Researcher: What surface does this nanobody cover, and how do its variants fare? The target is an R-spondin Fu-CRD domain-containing protein from Otophysi.

Target sequence: MCFHVAEKRPALFQRQSFRQMLQNLFLVQMHWQLLALLYLVCQTLISTFAVRKRSESWRQDCRSCLECSKENGCLRCSERLFLFLNRDGMRHHGSCVHSCPSGHFGLRGKDLNRCMKCKAPECERCFNKDFCTKCKGGYLLFKGKCFKNCPEGTFPQSTDCVEGCVLSMFGLWGEWSPCQHNGLSCGVRWGQQSRTRELSRNTPEETEALCPPQTESSKCRMKIKCPKDKRKNVRREERRKPQKMLKLFGNKTRHPVQRSSAQRRVTSSQ

Starting nanobody: QVQLQESGGGLVQAGGSLRLSCAASGNIRKIRMLGWYRQAPGKEREFVAAITRYGYTYYADSVKGRFTISRDNAKNTVYLQMNSLKPEDTAVYYCASDDNQYWGQGTQVTVSS

Backbone model:
Amino acid sequence: MCFHVAEKRPALFQRQSFRQMLQNLFLVQMHWQLLALLYLVCQTLISTFAVRKRSESWRQDCRSCLECSKENGCLRCSERLFLFLNRDGMRHHGSCVHSCPSGHFGLRGKDLNRCMKCKAPECERCFNKDFCTKCKGGYLLFKGKCFKNCPEGTFPQSTDCVEGCVLSMFGLWGEWSPCQHNGLSCGVRWGQQSRTRELSRNTPEETEALCPPQTESSKCRMKIKCPKDKRKNVRREERRKPQKMLKLFGNKTRHPVQRSSAQRRVTSSQ
Amino acid sequence: QVQLQESGGGLVQAGGSLRLSCAASGNIRKIRMLGWYRQAPGKEREFVAAITRYGYTYYADSVKGRFTISRDNAKNTVYLQMNSLKPEDTAVYYCASDDNQYWGQGTQVTVSS
């Protein structure tokens, strides 16, 4: 039906229309040939790239190798390298590595150093089969094992779970701050002083994020009288019952919070 | 690179004590853990003890309670205090990093009966 020419046209003009149809067929055939050529070029490029990649892998597998086989790769590595056996289809393929791949550790045997699997599949690096030193992504390391969530009493830090700060990591206490009450350093009988201690400078940088500076606060007595103009403000603030002395930092004195004291004293004083 | 140097090995009578040292140098910040292995003649190298950079310690069952591993971050040195030594503890002791990529030359420990 689509091949029916409905209009009357001179025979010569219909021959030109036939030539246009043949030219269109040649263009379609050229497109098909171009597509076929592109397919062949792609197949050739894929084939040469695959052969090149396979050849380079084979040479790398025999690098630093004392006994090498085309079929199984390296059989025996030089003294300081580890033999890594990888499954390639139905056979093993050996290569020599300076460091074992993820999930493996280096076992130094009598006659042969080889890569062995870490027991836990979550483990990226281990010290031996049973002791993980680095977990794969999504897991946290604690005491040689990998956890999705840190055990109770530990906190996630980078790739590890840590039990918090070890007090022996801290340096000496710094100097006490000036004795102050609401920013005033004079004219009040009692104020607060604080001191901090930070991690020793030899502590690893990752540990600094786990252990913020420790602060100790203490009640202190002010002995300095204010200049004349400041006494009025200081005396006003002195009557606002200072915070309890600290008991948590080896100082046995605590400044009580006033709310509970006020409730307790309702019947006794008023 | 990291270099590990052991010292402190020697001959001791059963029941005695020795202290091994492992000094680390080079780019040591990437090491998460240092530990000790030992290798008796004709045997594979076996794990003894390890310490993390945070000070957590781990021991093989055969040495737990007798050996103590510690770390001095200021000196980049790990120590293995070996008490109540037995003839079975006779071996070459190696210091190693967490993936056994870096290890020392070894120090001989001999426990006589």
């Amino acid at each position: 039906m689509c091949f029916h020419v409905a209009e009357k046209r001179p025979a010569l003009f219909q021959r030109q229309s036939f030539r246009q149809m043949l030219q269109n067929l040649f263009l379609v055939q050229m497109h098909w040939q171009l597509l076929a050529l592109l397919y062949l070029v792609c197949q050739t490029l894929i084939s040469t790239f695959a052969v090149r990649k396979r050849s380079e892998s084979w040479r790398q597998d025999c690098r630093s190798c004392l006994e090498c086989s085309k079929e199984n790769g390296c059989l025996r590595c030089s003294e300081r390298l580890f033999l890594f056996l990888n499954r390639d289809g139905m056979r093993h393929h050996g290569s020599c590595v300076h460091s074992c791949p993820s999930g493996h550790f280096g076992l130094r045997g009598k006659d042969l150093n080889r890569c062995m699997k870490c027991k836990a599949p979550e483990c990226e690096r281990c010290f031996n089969k049973d002791f993980c030193t680095k977990c794969k992504g999504g897991y946290l390391l604690f005491k040689g094992k990998c956890f999705k969530n840190c055990p109770e009493g530990t906190f996630p830090q980078s790739t590890d779970c840590v039990e918090g700060c070890v007090l022996s990591m801290f340096g000496l206490w710094g100097e006490w701050s000036p004795c102050q009450h609401n920013g005033l350093s004079c004219g009040v009988r009692w104020g607060q002083q604080s001191r901090t201690r930070e991690l020793s400078r030899n502590t690893p940088e990752e540990t600094e994020a786990l252990c913020p500076p420790q602060t100790e606060s203490s009640k202190c007595r002010m002995k300095i009288k204010c200049p004349k103009d400041k006494r009025k403000n200081v005396r006003r603030e002195e009557r606002r019952k200072p915070q309890k002395m600290l008991k948590l930092f080896g100082n046995k004195t605590r400044h009580p919070v006033q709310r509970s004291s006020a409730q307790r004293r309702v019947t006794s004083s008023q | 690179q990291v270099q590990l140097q052991e010292s402190g090995g020697g001959l001791v009578q059963a029941g005695g004590s020795l202290r091994l040292s492992c000094a680390a140098s080079g780019n040591i910040r990437k090491i998460r853990m240092l530990g000790w292995y030992r290798q008796a003649p004709g045997k594979e190298r076996e794990f003894v003890a390890a310490i993390t950079r945070y000070g957590y310690t781990y021991y093989a069952d055969s040495v737990k309670g007798r050996f103590t591993i510690s770390r001095d971050n200021a000196k980049n040195t790990v120590y293995l205090q070996m008490n109540s030594l037995k003839p079975e503890d006779t071996a070459v002791y190696y210091c190693a990093s967490d993936d056994n990529q870096y290890w020392g030359q070894g120090t001989q420990v001999t426990v006589s009966s």

Modeller: It covers strands and loops where aromatic side chains lie among charged ones. Numbering each chain sequentially, the binder's Tyr37, Phe47, Ala50 and Asp98 gather around target Phe127, with salt bridges forming to target Arg125 and Asp160. All structures and binding changes here are computed predictions, not measurements.

Researcher: What does Tyr54→Phe do in CDR2?

Modeller: It is predicted to be neutral, so the starting design remains the current lead. Tyrosine rests against target Asp160 and Leu210, while phenylalanine, lacking the hydroxyl, meets target Val162. One patch of packing seems to replace another.

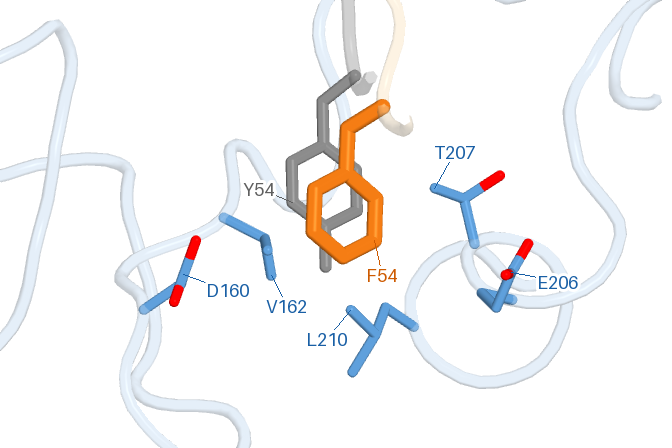
Tyr54→Phe, with the old side chain gray, the new one orange, and target residues including Asp160, Val162 and Leu210 blue. Here and below, any dashes link polar atoms that lie close in one sampled model; the text counts only contacts that most of the models share.

Researcher: And Met33→Tyr in CDR1?

Modeller: Predicted affinity is essentially unchanged, and methionine stays. It contacts target Phe131 and Thr133, whereas tyrosine reaches Phe127, Thr133 and Leu141. Binder Arg45 gains a backbone hydrogen bond with target Arg108, but binder Asp98 loses its salt bridge to target Arg125, so gains and losses may cancel.

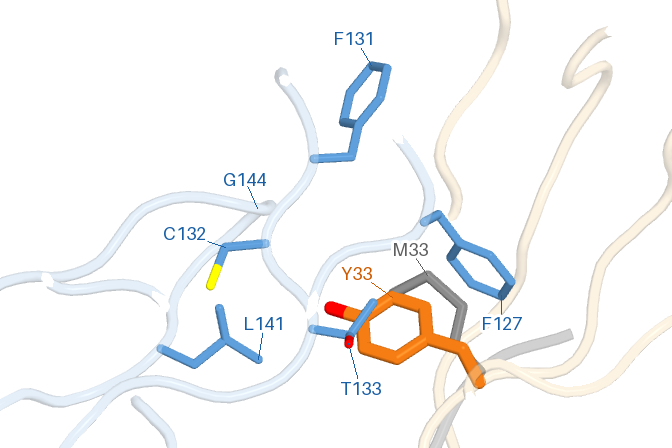
Met33→Tyr beside target Phe127, Phe131, Thr133 and Leu141.

Researcher: What about Gln101→Lys in CDR3?

Modeller: This swap is predicted to be neutral and is not kept. Glutamine only grazes target His98 and Ser99, and lysine finds no lasting partner for its charge. The backbone bond between binder Arg45 and target Arg108 appears here too, without evident benefit.

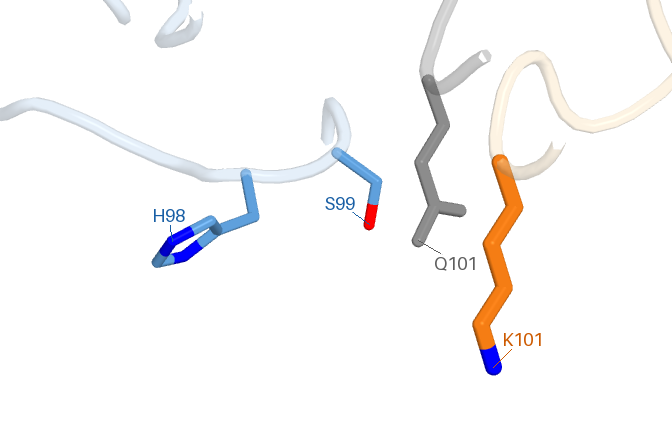
Gln101→Lys with target His98 and Ser99.

Researcher: How does Tyr54→Trp fare?

Modeller: It is neither a better nor a poorer predicted binder, so the current lead stands. The larger ring gives up target Leu210, lies against Gln157, Asp160 and Val162, and hydrogen-bonds to Asp160. Extra aromatic surface apparently adds little here.

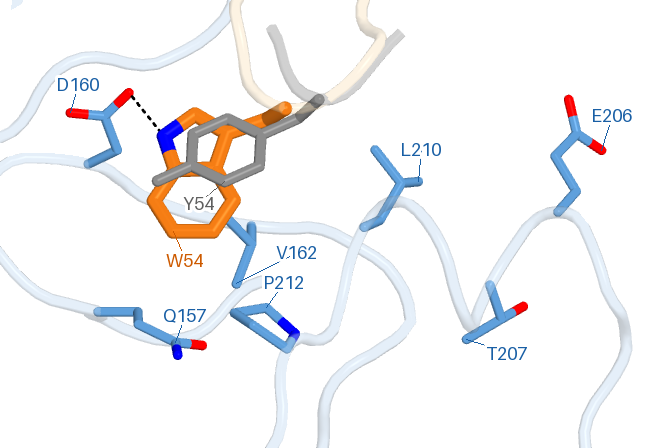
Tyr54→Trp among target Gln157, Asp160, Val162 and Leu210.

Researcher: And Gly35→Glu in CDR1?

Modeller: Predicted affinity decreases sharply, and the swap is dropped. Glycine just brushes target Phe127. The variant has no reliable placement, but a charged side chain plausibly fits badly beside that nonpolar ring.

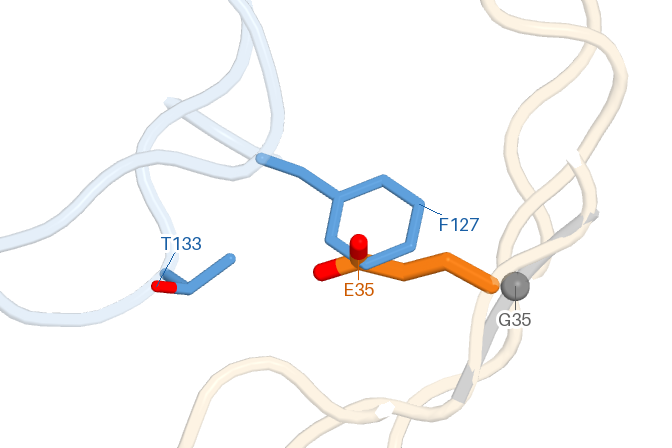
Gly35→Glu overlaid on the current lead's pose, near target Phe127 and Thr133.

Researcher: What happens with Arg32→Trp/Tyr54→Phe/Tyr56→Gly, across CDR1 and CDR2?

Modeller: The combination is predicted to be deleterious and is set aside. In the current lead, Arg32 forms a salt bridge with target Asp160 and hydrogen bonds with Thr159 and the Thr133 backbone. Binder Tyr56 bonds to the backbone of target Glu163. Tryptophan removes the charge and glycine removes a whole side chain, though the resulting pose is uncertain. Since Tyr54→Phe alone is neutral, suspicion falls on the other swaps, without separating them.

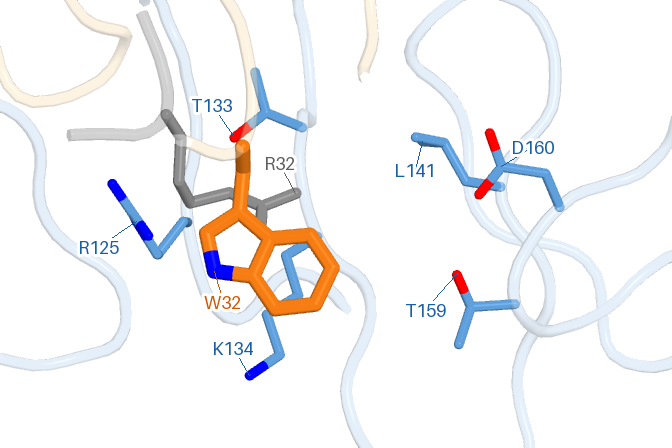
Arg32→Trp with target Thr133, Lys134, Thr159 and Asp160.

Researcher: And Arg32→Glu/Gly35→Leu/Ser97→Ala?

Modeller: That variant is a poorer predicted binder, so none of it is kept. It reverses the charge that pairs with target Asp160, and alters binder Gly35 and CDR3's Ser97, both in light contact with target Phe127. Repulsion or crowding could contribute, but there is no dependable pose to show either.

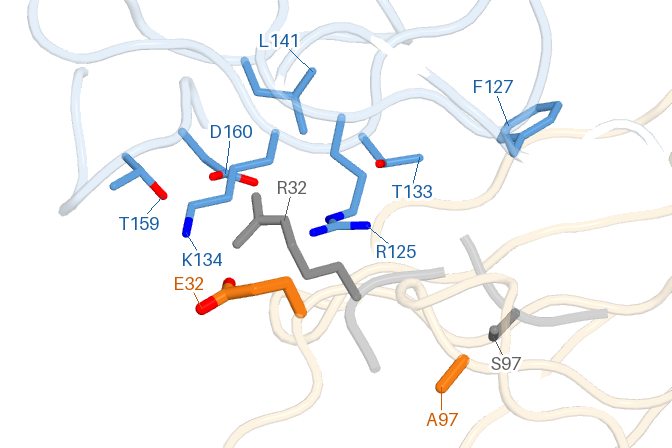
Arg32→Glu/Ser97→Ala with target Arg125, Phe127, Lys134 and Asp160.

Researcher: What does Asp98→Ile do in CDR3?

Modeller: It is predicted to be strongly deleterious, and aspartate stays. Binder Asp98 pairs with target Arg125 while lying against Phe127 and Thr133. Isoleucine's contacts are unresolved, but it cannot form a salt bridge, which suggests that nonpolar packing is no substitute here.

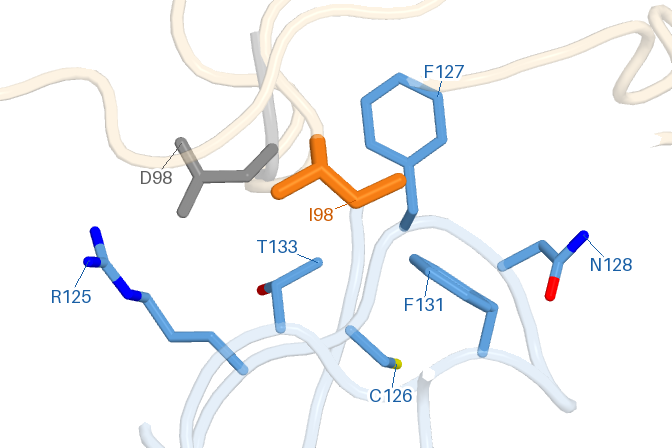
Asp98→Ile overlaid on the current lead's pose, beside target Arg125, Phe127 and Thr133.

Researcher: How about Gly35→Arg/Ala50→Arg/Asn100→Gly, one swap in each CDR?

Modeller: Predicted affinity decreases, leaving the current lead in place. Binder Gly35 and Ala50 sit by target Phe127, and binder Asn100 hydrogen-bonds to the backbone of target Gly106. Long, charged arginines might crowd the ring, and glycine would forfeit that bond. With the placement uncertain, no single swap can be blamed.

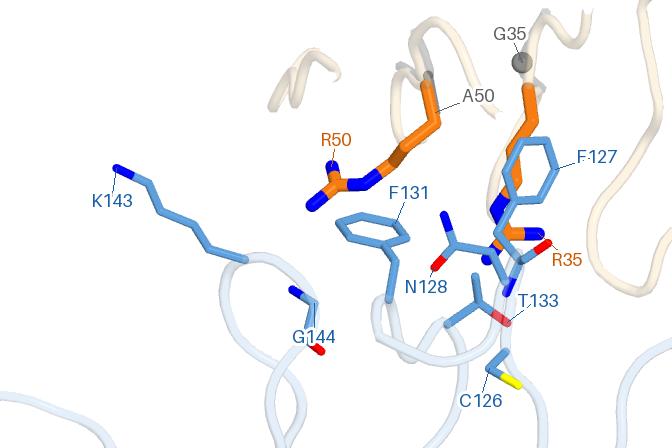
Gly35→Arg/Ala50→Arg overlaid on the current lead's pose, near target Phe127 and Phe131.

Researcher: And Tyr58→His in CDR2?

Modeller: This is a better predicted binder and becomes the current lead. Histidine keeps tyrosine's contact with target Phe131 but loses the packing and hydrogen bond to Lys143. Elsewhere, binder Thr52 meets target Phe131, binder Ala96 meets target Phe127, and binder Asp99 gains a backbone hydrogen bond with target Gly106. Binder Arg32 also moves clear of the like-charged target Arg125. The smaller ring may let its neighbours settle more favorably.

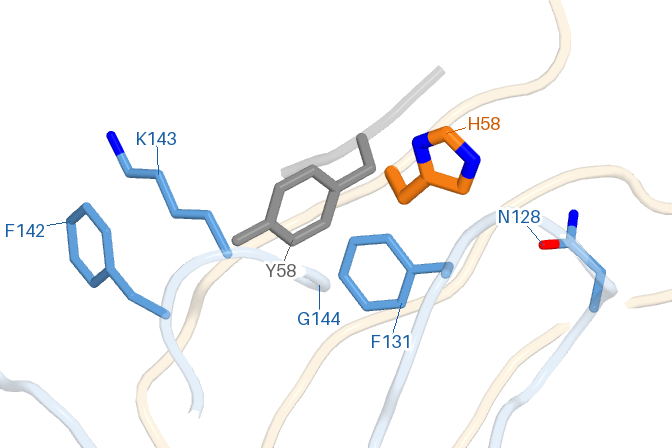
Tyr58→His beside target Phe131, Phe142 and Lys143.

Researcher: What does Gly35→Trp do on that background?

Modeller: Predicted affinity decreases steeply, so glycine is retained. Its slight contact with target Phe127 gives way to no trustworthy pose. Both glutamate and tryptophan are deleterious alone, so limited room seems a likelier explanation than charge by itself.

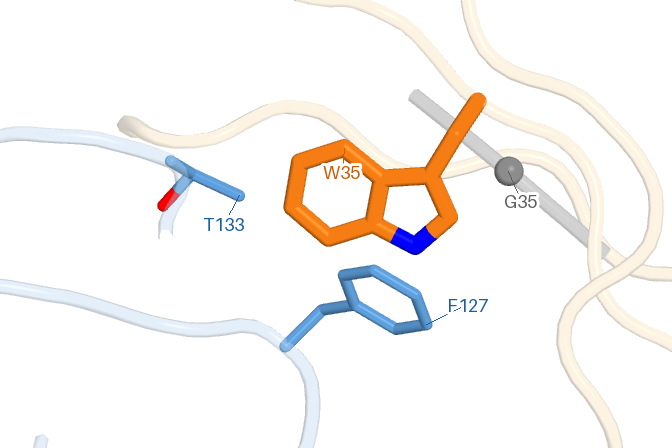
Gly35→Trp with target Phe127 and Thr133.

Researcher: And Tyr56→Phe/Asp98→Trp/Asn100→Lys?

Modeller: It is a much poorer predicted binder and is discarded. In the current lead, Tyr56 bonds to the backbone of target Glu163, Asp98 pairs with target Arg125, and Asn100 bonds to the backbones of target Gly106 and Phe127. All these polar groups are removed or replaced, and the new contacts are unclear. The result agrees with Asp98→Ile, although the other swaps may contribute.

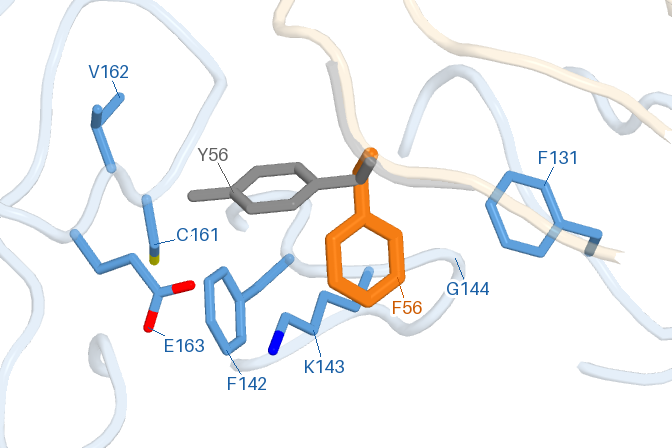
Tyr56→Phe overlaid on the current lead's pose, near target Phe142, Lys143 and Glu163.

Researcher: What about Asp99→Val in CDR3?

Modeller: Predicted affinity increases greatly, making this the current lead, with His58 carried along. Aspartate has a salt bridge to target Arg125 and a backbone bond with Gly106, while valine merely skims Arg125. The backbone of binder Lys30 now bonds to that arginine, and binder Tyr37 reaches target Leu107.

However, binder Ala96 and Asn100 lose contacts with target Phe127, and binder Arg32 is again near target Arg125. Perhaps a second aspartate beside binder Asp98 does not repay the cost of shedding its water, but the contacts do not explain so large a gain.

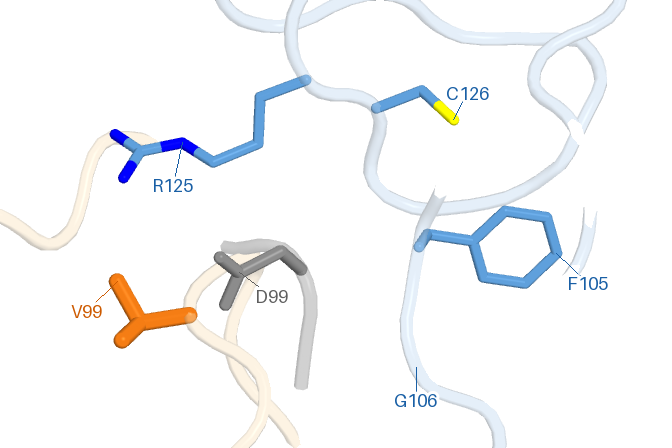
Asp99→Val beside target Phe105, Gly106 and Arg125.

Researcher: And Met33→Ala/Thr52→Asn/Tyr54→Arg?

Modeller: Together they are predicted to be beneficial, and all are carried forward. Alanine gives up most of methionine's packing against target Phe127, Phe131 and Thr133, while asparagine contacts Phe131 as threonine does. Arginine loses tyrosine's contacts with target Val162 and Leu210 but forms a salt bridge with Asp160, as binder Arg32 loses its own. Binder Phe47 and Ala50 gain contacts with target Asn128 and Phe131, respectively. The new charge pairing may help, but no swap is isolated.

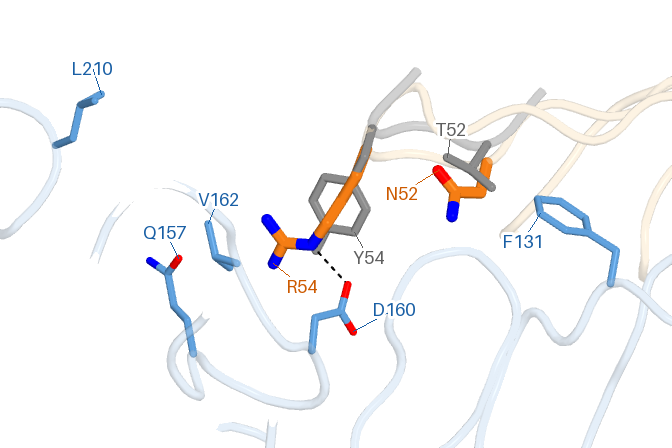
Thr52→Asn/Tyr54→Arg with target Phe131, Asp160 and Val162.

Researcher: Which design comes out best overall?

Modeller: The one carrying Met33→Ala/Thr52→Asn/Tyr54→Arg/Tyr58→His/Asp99→Val. It is a far better predicted binder than the start, with a confidently modelled interface.

Its sequence: QVQLQESGGGLVQAGGSLRLSCAASGNIRKIRALGWYRQAPGKEREFVAAINRRGYTHYADSVKGRFTISRDNAKNTVYLQMNSLKPEDTAVYYCASDVNQYWGQGTQVTVSS

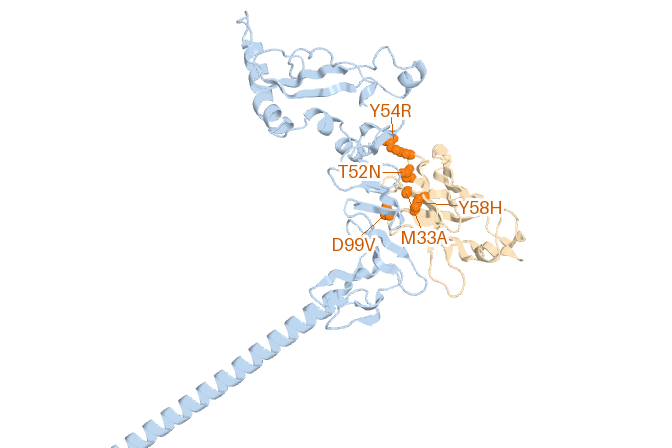
The whole final complex, with the target pale blue, the binder pale orange, and side chains that differ from the start as orange spheres.

Researcher: So what does this target want from a binder?

Modeller: The predictions favor a close fit around target Phe127, built from the binder's aromatic Tyr37 and Phe47 and small Gly35, Ala50 and Ala96. They favor aspartate at binder position 98, facing target Arg125, but valine over aspartate at 99, and histidine over tyrosine at 58, against target Phe131. Every lead offers target Asp160 an arginine, from binder position 32 or 54, though Arg54 is supported only together with Ala33 and Asn52.

Exchanging aromatic rings at binder position 54 brings no predicted gain. The clearest things to avoid are a sizeable side chain at 35 and a hydrophobic replacement for Asp98. Replacing binder Arg32, Ala50, Tyr56 or Asn100 also looks risky, although that evidence comes only from combined swaps.